Nanobody mutations against methylenetetrahydrofolate reductase

A loop tyrosine, offering both a ring to pack against and a hydroxyl for hydrogen bonding, marks this site on the target, bacterial methylenetetrahydrofolate reductase. All structures and outcomes here come from computation, and none has been checked by experiment.

Target sequence: MENEHKEDDIKYLKQKVDSGVDFLTTQMFFDNDIHYNFLYRIREAGITVPVLPGIMPITSARQMKRSCELSGTVFPRRFQAILDRFGDSPKAMEQAGIAYATDQIIDLLANGVKNIHIYSMNRPEVAAAIMHNISEIIQC

Starting nanobody: QLQLVESGGGLVQAGGSMRLSCAASGSISNYKMGWHRQAPGKQRELVAAIQLDDTYYDDSVKGRFTISRDNTKNTVYLQMNSLKVEDTAVYYCARSGPYVNLYRYWGQGTQVTVSS

A model of the two together, with the target as the first chain:
């Protein structure tokens, strides 16, 4: 972790929630267990405000490289394999990136997450493709 | 501990331009970065924010201010054009924490004074 004690971050969050922050949003992640572990820790600390996970469809190797300059981004082996195999094939990578983000979203919804933020990165057609993929799921 | 240091403030005539810089002691890539300001007697307000390529601007500065970043220098900029007396404030740079997008780390601020 490039930054801080997780306990210091939770203390700060609790102070802000106690002072009127009504909801939280997150940076992107590619392993949903990162988000579930975060939720568990903040609920254990008594923080109950809604948390909107941020989902970033990675649709090109360039987009991945640009967003992963940080040491804090964790790519699961499954996603790394997709990038290794399809990263040099623009159309295939876009298709795979949309599918991966769709799978993350479905998993989040199935596990009780009610609201999700999709990073569009000035490509609303990517967000629209994801919404199409889950159109029946979000009506349940 | 991440440190943020603002620079570039000062006195400027109305209608003029000024660029603020915020140097970070660590990485700013992929984090939400923001410029806030606090005028005398007012609450601190968000002026502009950037995360990856997404930008936000308060309506009062839209079209006049531009936020940008240089990830290789760990520096965020605020280009302020067509300055107005109402833009007079202390300007603060802030970065979000490692996972949630709440601003956690704050600079000491730089004074911007716009004279008529």
């Amino acid at each position: 972790m490039e930054n801080e004690h997780k306990e210091d971050d939770i203390k700060y969050l609790k102070q802000k929630v106690d002072s009127g922050v009504d909801f939280l949003t997150t940076q992107m992640f590619f392993d949903n267990d990162i988000h579930y572990n975060f939720l568990y820790r903040i609920r254990e600390a008594g923080i109950t405000v809604p948390v909107l996970p941020g989902i970033m469809p990675i649709t090109s190797a360039r987009q991945m490289k640009r967003s992963c300059e940080l040491s804090g981004t964790v790519f699961p082996r499954r996603f790394q394999a997709i990038l290794d195999r399809f990263g040099d094939s623009p159309k295939a990578m876009e298709q795979a990136g949309i599918a991966y983000a769709t799978d993350q979203i479905i998993d989040l919804l199935a596990n009780g997450v009610k609201n999700i933020h999709i990073y569009s990165m000035n490509r609303p057609e990517v967000a629209a493709a994801i919404m199409h993929n889950i159109s029946e799921i979000i009506q349940c | 501990q991440l440190q943020l240091v603002e620079s570039g403030g000062g006195l400027v005539q109305a209608g003029g331009s000024m660029r603020l810089s915020c140097a970070a002691s660590g990485s700013i890539s992929n984090y939400k970065m923001g410029w806030h300001r606090q005028a005398p007697g007012k609450q601190r307000e968000l002026v502009a924010a950037i995360q990856l390529d997404d930008t936000y601007y308060d309506d009062s500065v839209k079209g006049r201010f531009t936020i940008s970043r240089d990830n290789t220098k760990n520096t965020v900029y605020l280009q302020m054009n067509s300055l107005k007396v109402e833009d007079t404030a202390v300007y603060y740079c802030a970065r979000s924490g490692p996972y949630v997008n709440l601003y956690r780390y704050w600079g000491q601020g730089t004074q911007v004074t716009v004279s008529s």

Numbering runs sequentially along each chain, without an antibody scheme. All mutations are in the nanobody's binding loops, CDR1 to CDR3. Each design is compared with the current lead, initially the starting nanobody.

Design 1. What does Asn101→Thr do in CDR3? Prediction: expected affinity holds steady, and the lead stays. Both residues pair backbones with target Thr25. Threonine loses hydrogen bonds to target Tyr119 and Thr26 but adds one to Thr25 and touches Gln27, which may compensate.

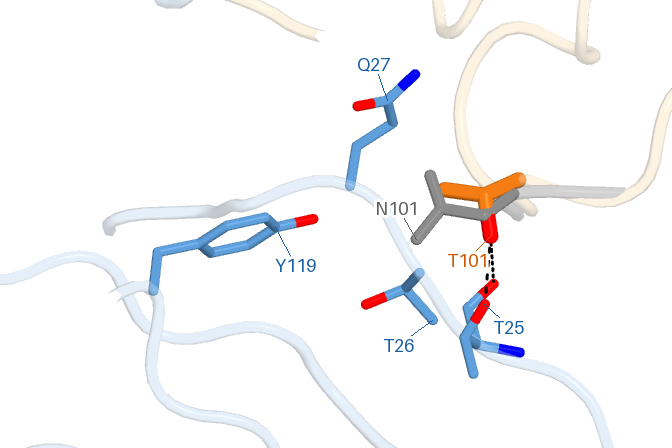
Asn101→Thr, with the old side chain gray, the new one orange, and target Thr25, Thr26, Gln27 and Tyr119 blue. Dashes in these pictures mark polar contacts in a single prediction; only those that persist from model to model count as bonds in the text.

Design 2. How does Leu102→Trp fare in CDR3? Prediction: a weaker binder is expected. Leucine rests against Tyr12 and Lys16 on a target helix. Tryptophan cannot be placed reliably, so excess bulk is only a possible explanation.

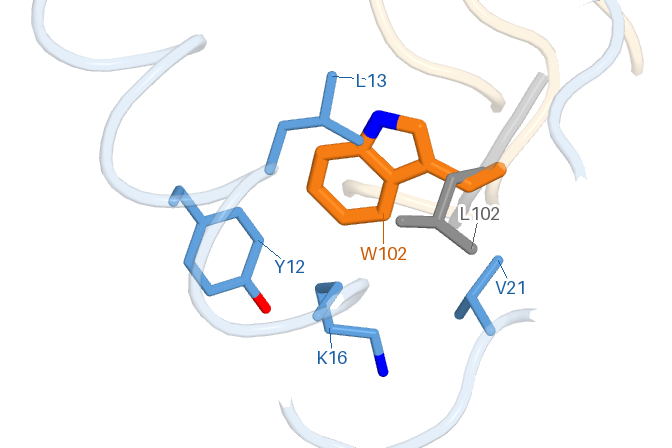
Leu102→Trp beside target Tyr12, Leu13, Lys16 and Val21.

Design 3. What follows from Pro98→Gly in CDR3? Prediction: computed affinity rises, and this becomes the current lead. Proline's contact with target Asp9 gives way to a backbone hydrogen bond with target Gln27. Glycine's flexibility may let the loop settle into this arrangement, in which binder Tyr99 also packs against target His35.

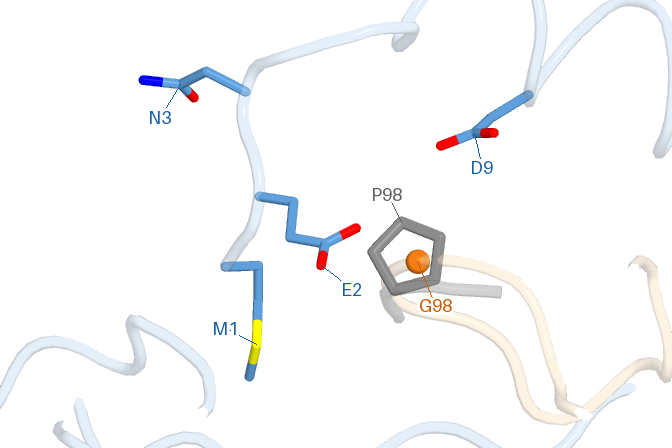
Pro98→Gly with target Met1, Glu2, Asn3 and Asp9.

Design 4. What happens with Asn101→Tyr in CDR3? Prediction: modelled affinity falls sharply. Asparagine hydrogen-bonds to target Thr25, Thr26 and Tyr119. The tyrosine's position is uncertain, but its ring is plausibly too large for that polar space.

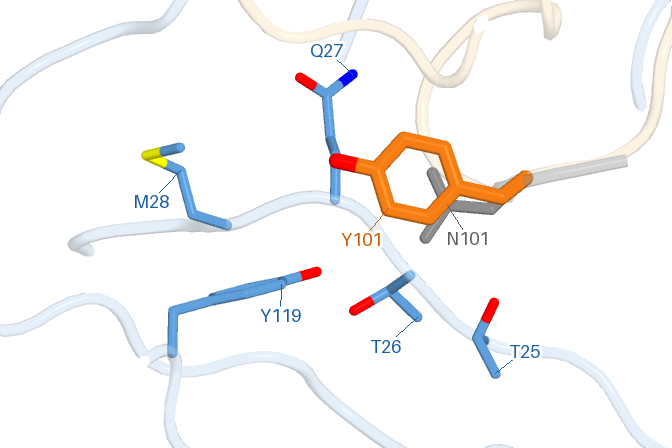
Asn101→Tyr near target Thr25, Thr26, Gln27 and Tyr119.

Design 5. How does CDR2 respond to Asp54→Tyr? Prediction: this is expected to be a much weaker binder. Aspartate only grazes the target loop from Tyr119 to Asn122, whereas tyrosine packs against it and bonds to its backbone. However, binder Gln51 loses its packing against target Tyr119, and binder Asn101 its hydrogen bond there. The ring's new contacts may come at the expense of more valuable ones.

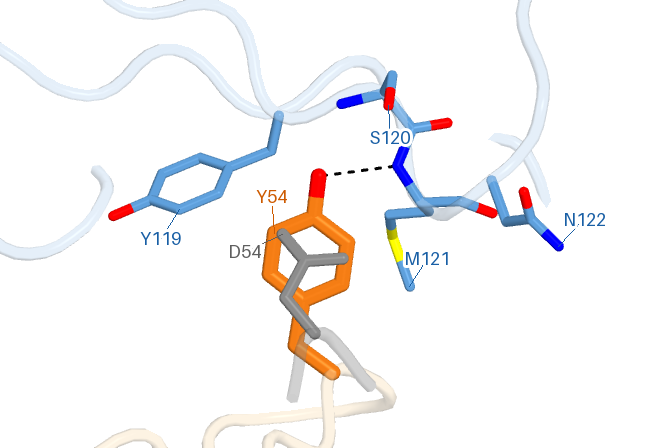
Asp54→Tyr alongside target Tyr119, Ser120, Met121 and Asn122.

Design 6. What comes of Asn30→Phe in CDR1? Prediction: computed affinity is about unchanged, so asparagine stays. Hydrogen bonds to target Ser67 and Ser71 are exchanged for packing against Met28, Met64, Ser67 and Cys68. The nonpolar gain appears to balance the polar loss.

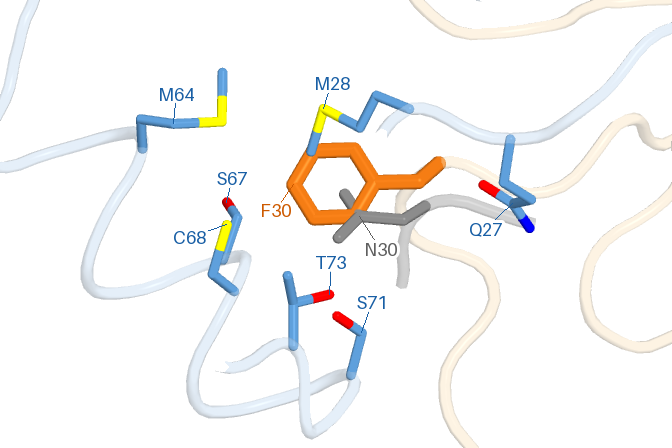
Asn30→Phe among target Met28, Met64, Ser67, Cys68 and Ser71.

Design 7. What does Leu52→Tyr do in CDR2? Prediction: a much stronger binder is expected, and it becomes the current lead, retaining Gly98. Tyrosine keeps leucine's contacts with target Met28, Tyr119 and Met121, reaches Met56, and hydrogen-bonds to the Met28 backbone. Binder Asp54 also gains a bond to the backbone of target Ser120. A ring with a polar tip seems well suited to these pliable methionines and the backbone beside them.

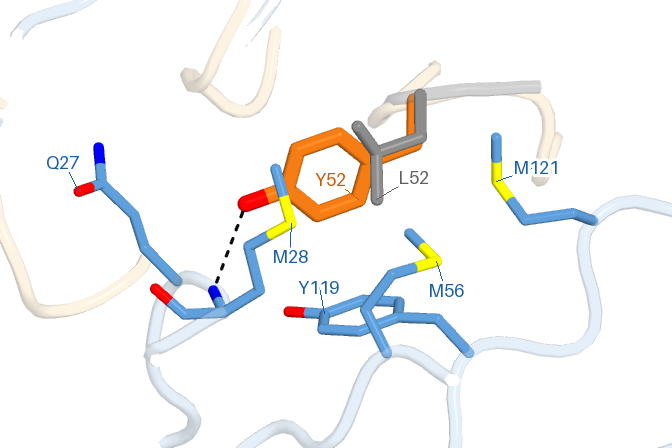
Leu52→Tyr with target Met28, Met56, Tyr119 and Met121.

Design 8. How does Val100→Ser fare in CDR3? Prediction: modelled affinity stays level, and valine is kept. Valine lies against target Leu24 and Phe38. Serine touches Leu13 and Phe38 and hydrogen-bonds to target Asp8, perhaps making up for its smaller nonpolar surface.

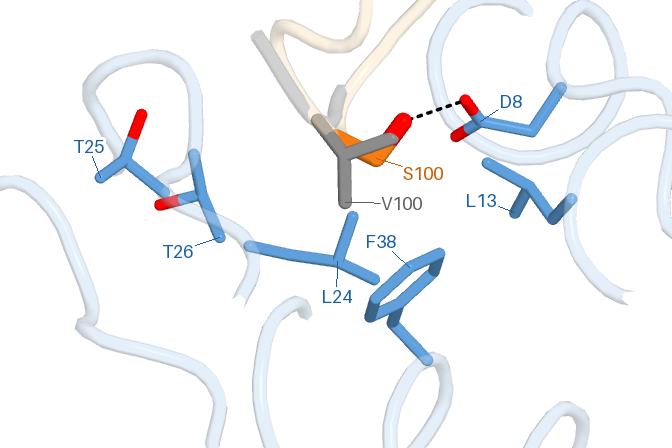
Val100→Ser near target Asp8, Leu13, Leu24 and Phe38.

Design 9. What does Asn30→Phe do with Tyr52 in the binder? Prediction: expected affinity falls. In this lead, asparagine hydrogen-bonds to target Gln27, Ser71 and Thr73. Phenylalanine packs against target Met28, Ser67, Leu70 and Ser71 but keeps only the backbone bond to Gln27. The same mutation probably costs more than in Design 6 because it now removes a richer polar network.

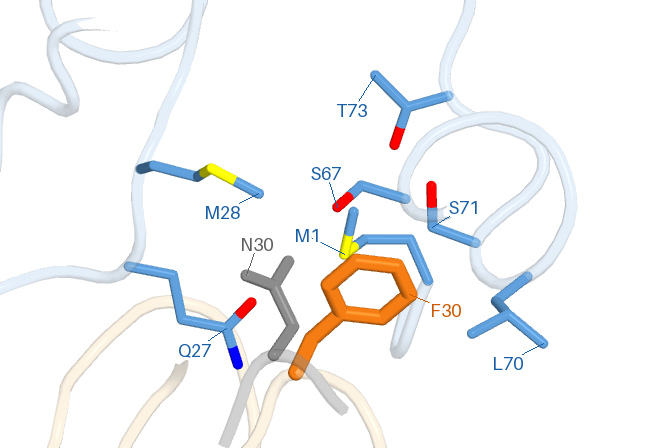
Asn30→Phe beside target Gln27, Met28, Ser67, Leu70, Ser71 and Thr73.

Design 10. What follows from Arg104→Ile in CDR3? Prediction: computed affinity drops steeply. Arginine forms a salt bridge with target Asp9 and leans on Tyr12. Isoleucine touches target Glu7 and Tyr12 but cannot pair charges. The nanobody shifts, and its Tyr103 loses a backbone bond to Tyr12, suggesting that the salt bridge anchors this end of the loop.

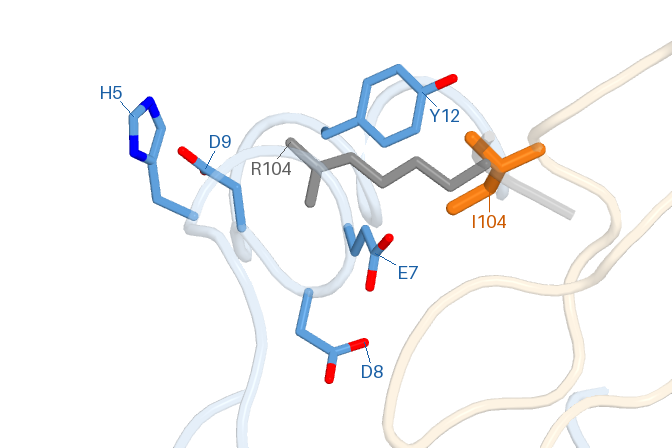
Arg104→Ile with target Glu7, Asp9 and Tyr12.

Design 11. How does CDR2 respond to Tyr52→Trp? Prediction: the design is expected to bind far more weakly. Tryptophan still meets the target methionines and adds Ser67, but loses the Met28 backbone bond and the Tyr119 contact. Tyrosine's shape and hydroxyl seem to matter more than aromatic bulk.

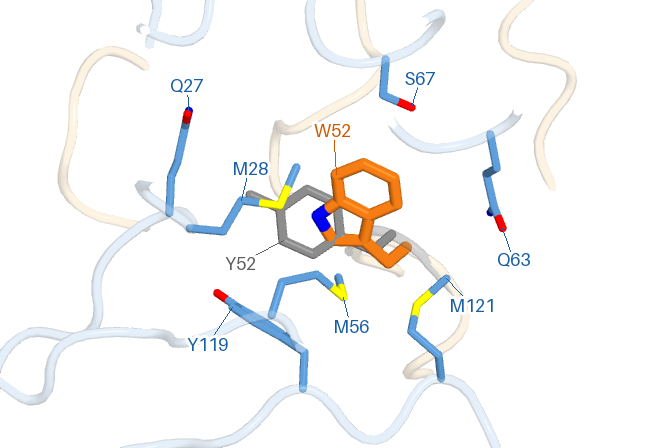
Tyr52→Trp among target Met28, Met56, Ser67, Tyr119 and Met121.

Design 12. What happens with Gly97→Asp in CDR3? Prediction: expected affinity is much the same, and the lead stands. Glycine hardly reaches target Glu2 and Asp9. Aspartate brings a like charge near Asp9, and binder Leu102 loses contact with target Val21. The contacts do not explain why this is tolerated.

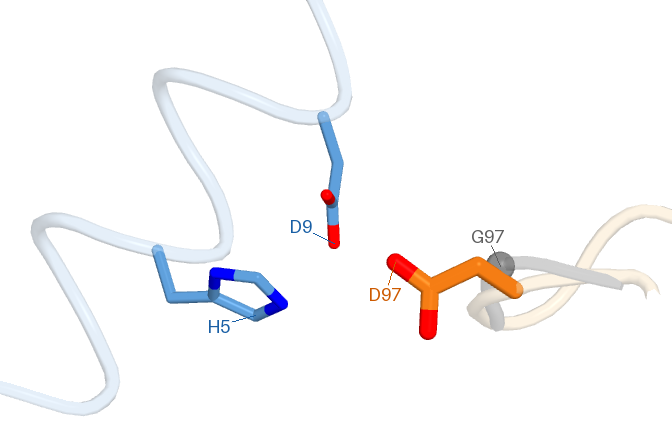
Gly97→Asp near target His5 and Asp9.

Design 13. What comes of Asn101→Ala in CDR3? Prediction: modelled affinity falls a long way. Backbone pairing with target Thr25 survives, but the side-chain bonds to Thr25, Thr26 and Tyr119 disappear, along with the packing. Since threonine is tolerated in Design 1, a compact polar group seems to be what alanine lacks.

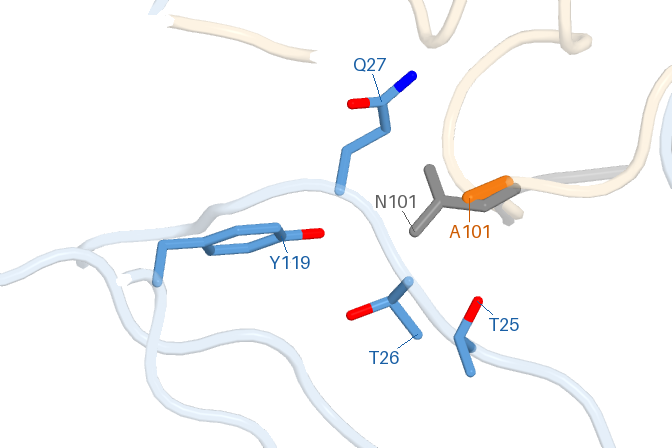
Asn101→Ala beside target Thr25, Thr26, Gln27 and Tyr119.

Design 14. How does Asp54→Asn fare in CDR2? Prediction: weaker binding is expected. In the current lead, aspartate hydrogen-bonds to target Ser120 and the backbones of Ser120 and Met121, while asparagine scarcely meets them. Binder Gln51 also loses its bond to target Tyr119. A carboxylate probably accepts this loop's hydrogen bonds better than a neutral amide does.

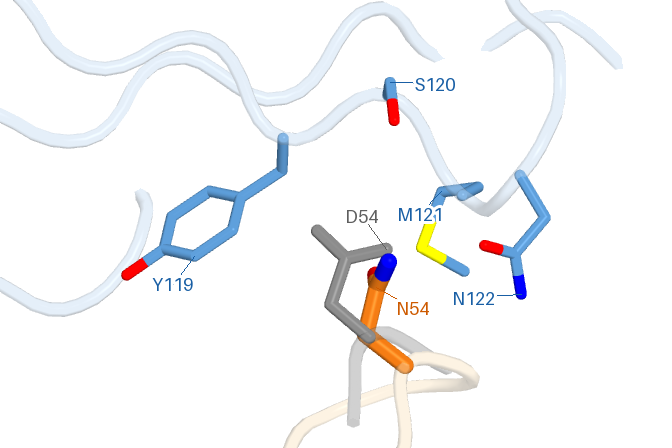
Asp54→Asn with target Tyr119, Ser120, Met121 and Asn122.

Design 15. What does Asn101→Gln do in CDR3? Prediction: computed affinity falls greatly. Glutamine keeps the bonds to target Thr25, Thr26 and Tyr119, so its own contacts do not explain the result. Binder Asp54 loses its bond to the target Ser120 backbone, hinting that the extra length disturbs the fit elsewhere.

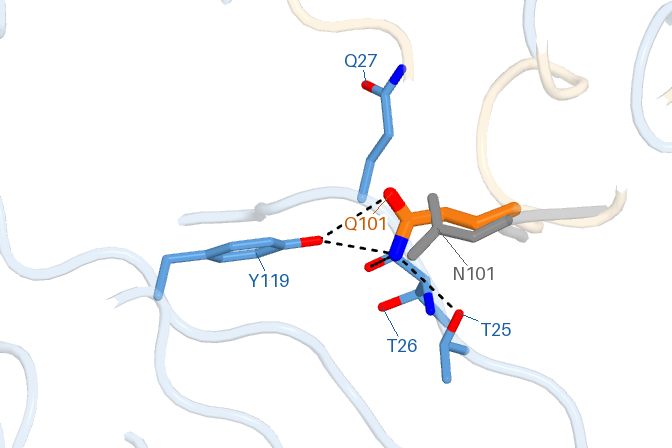
Asn101→Gln alongside target Thr25, Thr26, Gln27 and Tyr119.

Design 16. What follows from Tyr31→Leu in CDR1? Prediction: this is expected to be a weaker binder. Tyrosine rests on target Glu2, whereas leucine only brushes Gln27. Neighbouring CDR1 residues gain contacts, but binder Gln51 and Asp54 lose bonds to target Tyr119 and Ser120, respectively. The ring may help position CDR2.

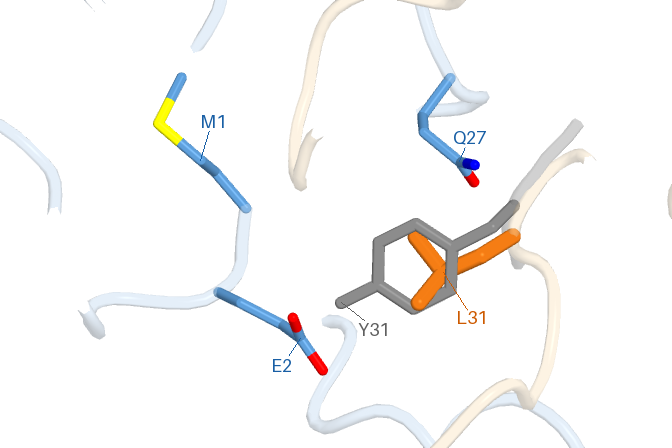
Tyr31→Leu near target Met1, Glu2 and Gln27.

Design 17. How does CDR3 respond to Tyr103→Asp? Prediction: modelled affinity hardly moves, and tyrosine remains. Either residue bonds to target Tyr12 through its own backbone, which likely explains why the side chain matters little.

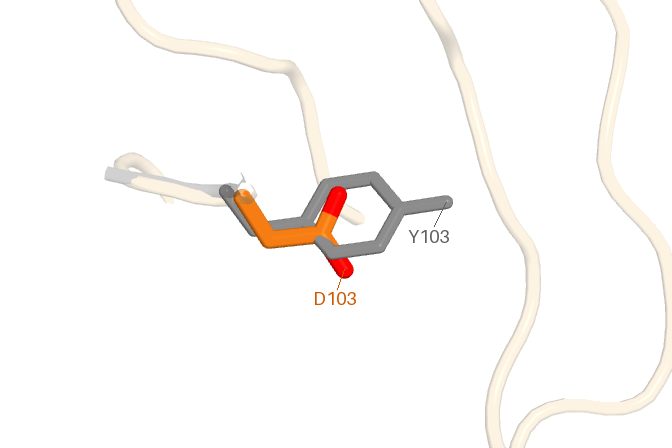
Tyr103→Asp, with no target residue close enough to be drawn.

Design 18. What happens with Asp53→Val in CDR2? Prediction: expected affinity declines. Both side chains lie against target Met121, so the contacts leave the difference unexplained.

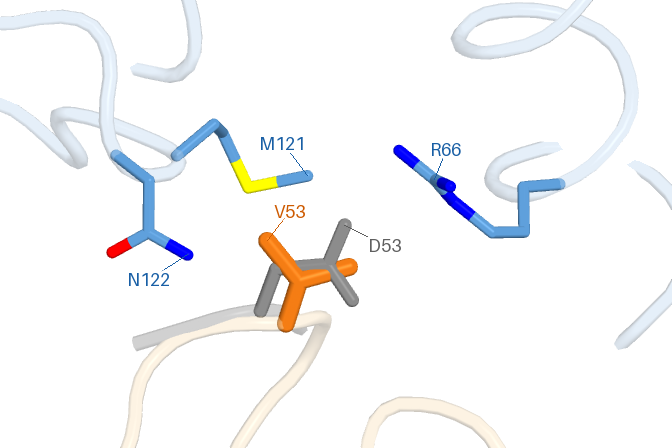
Asp53→Val beside target Arg66, Met121 and Asn122.

The best overall is Design 7, which carries Pro98→Gly and Leu52→Tyr. Its interface is modelled with confidence, and it is expected to be a much stronger binder than the starting nanobody.

Final sequence: QLQLVESGGGLVQAGGSMRLSCAASGSISNYKMGWHRQAPGKQRELVAAIQYDDTYYDDSVKGRFTISRDNTKNTVYLQMNSLKVEDTAVYYCARSGGYVNLYRYWGQGTQVTVSS

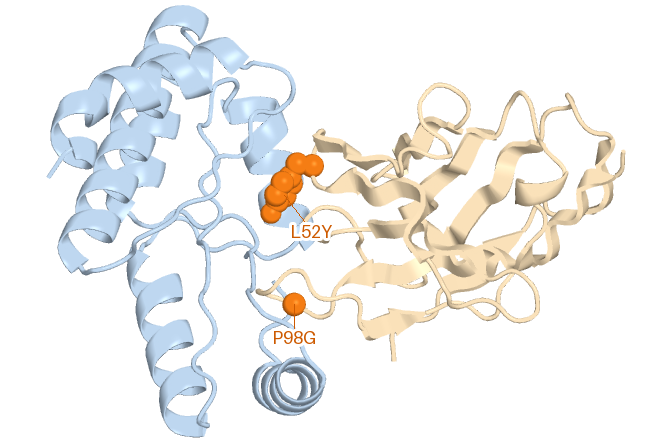
The final complex, with the target pale blue, the binder pale orange, and Pro98→Gly and Leu52→Tyr marked by orange spheres.

What does this target want from a binder? The predictions favor a CDR3 whose Tyr99 and Asn101 pair backbones with target Gln27 and Thr25. They favor glycine at binder position 98, a compact polar side chain at 101, leucine over tryptophan at 102, and arginine at 104 facing target Asp9. In CDR2, they prefer Tyr52 among the target methionines, aspartate at 53, and Asp54 against the target's Ser120 loop. In CDR1, Asn30 and Tyr31 suit the final interface.

Binder positions 97, 100 and 103 tolerate the replacements tried, without gain. The predictions weigh most heavily against alanine, glutamine or tyrosine at 101, tryptophan at 52, tyrosine at 54, and isoleucine in place of the salt-bridging arginine at 104.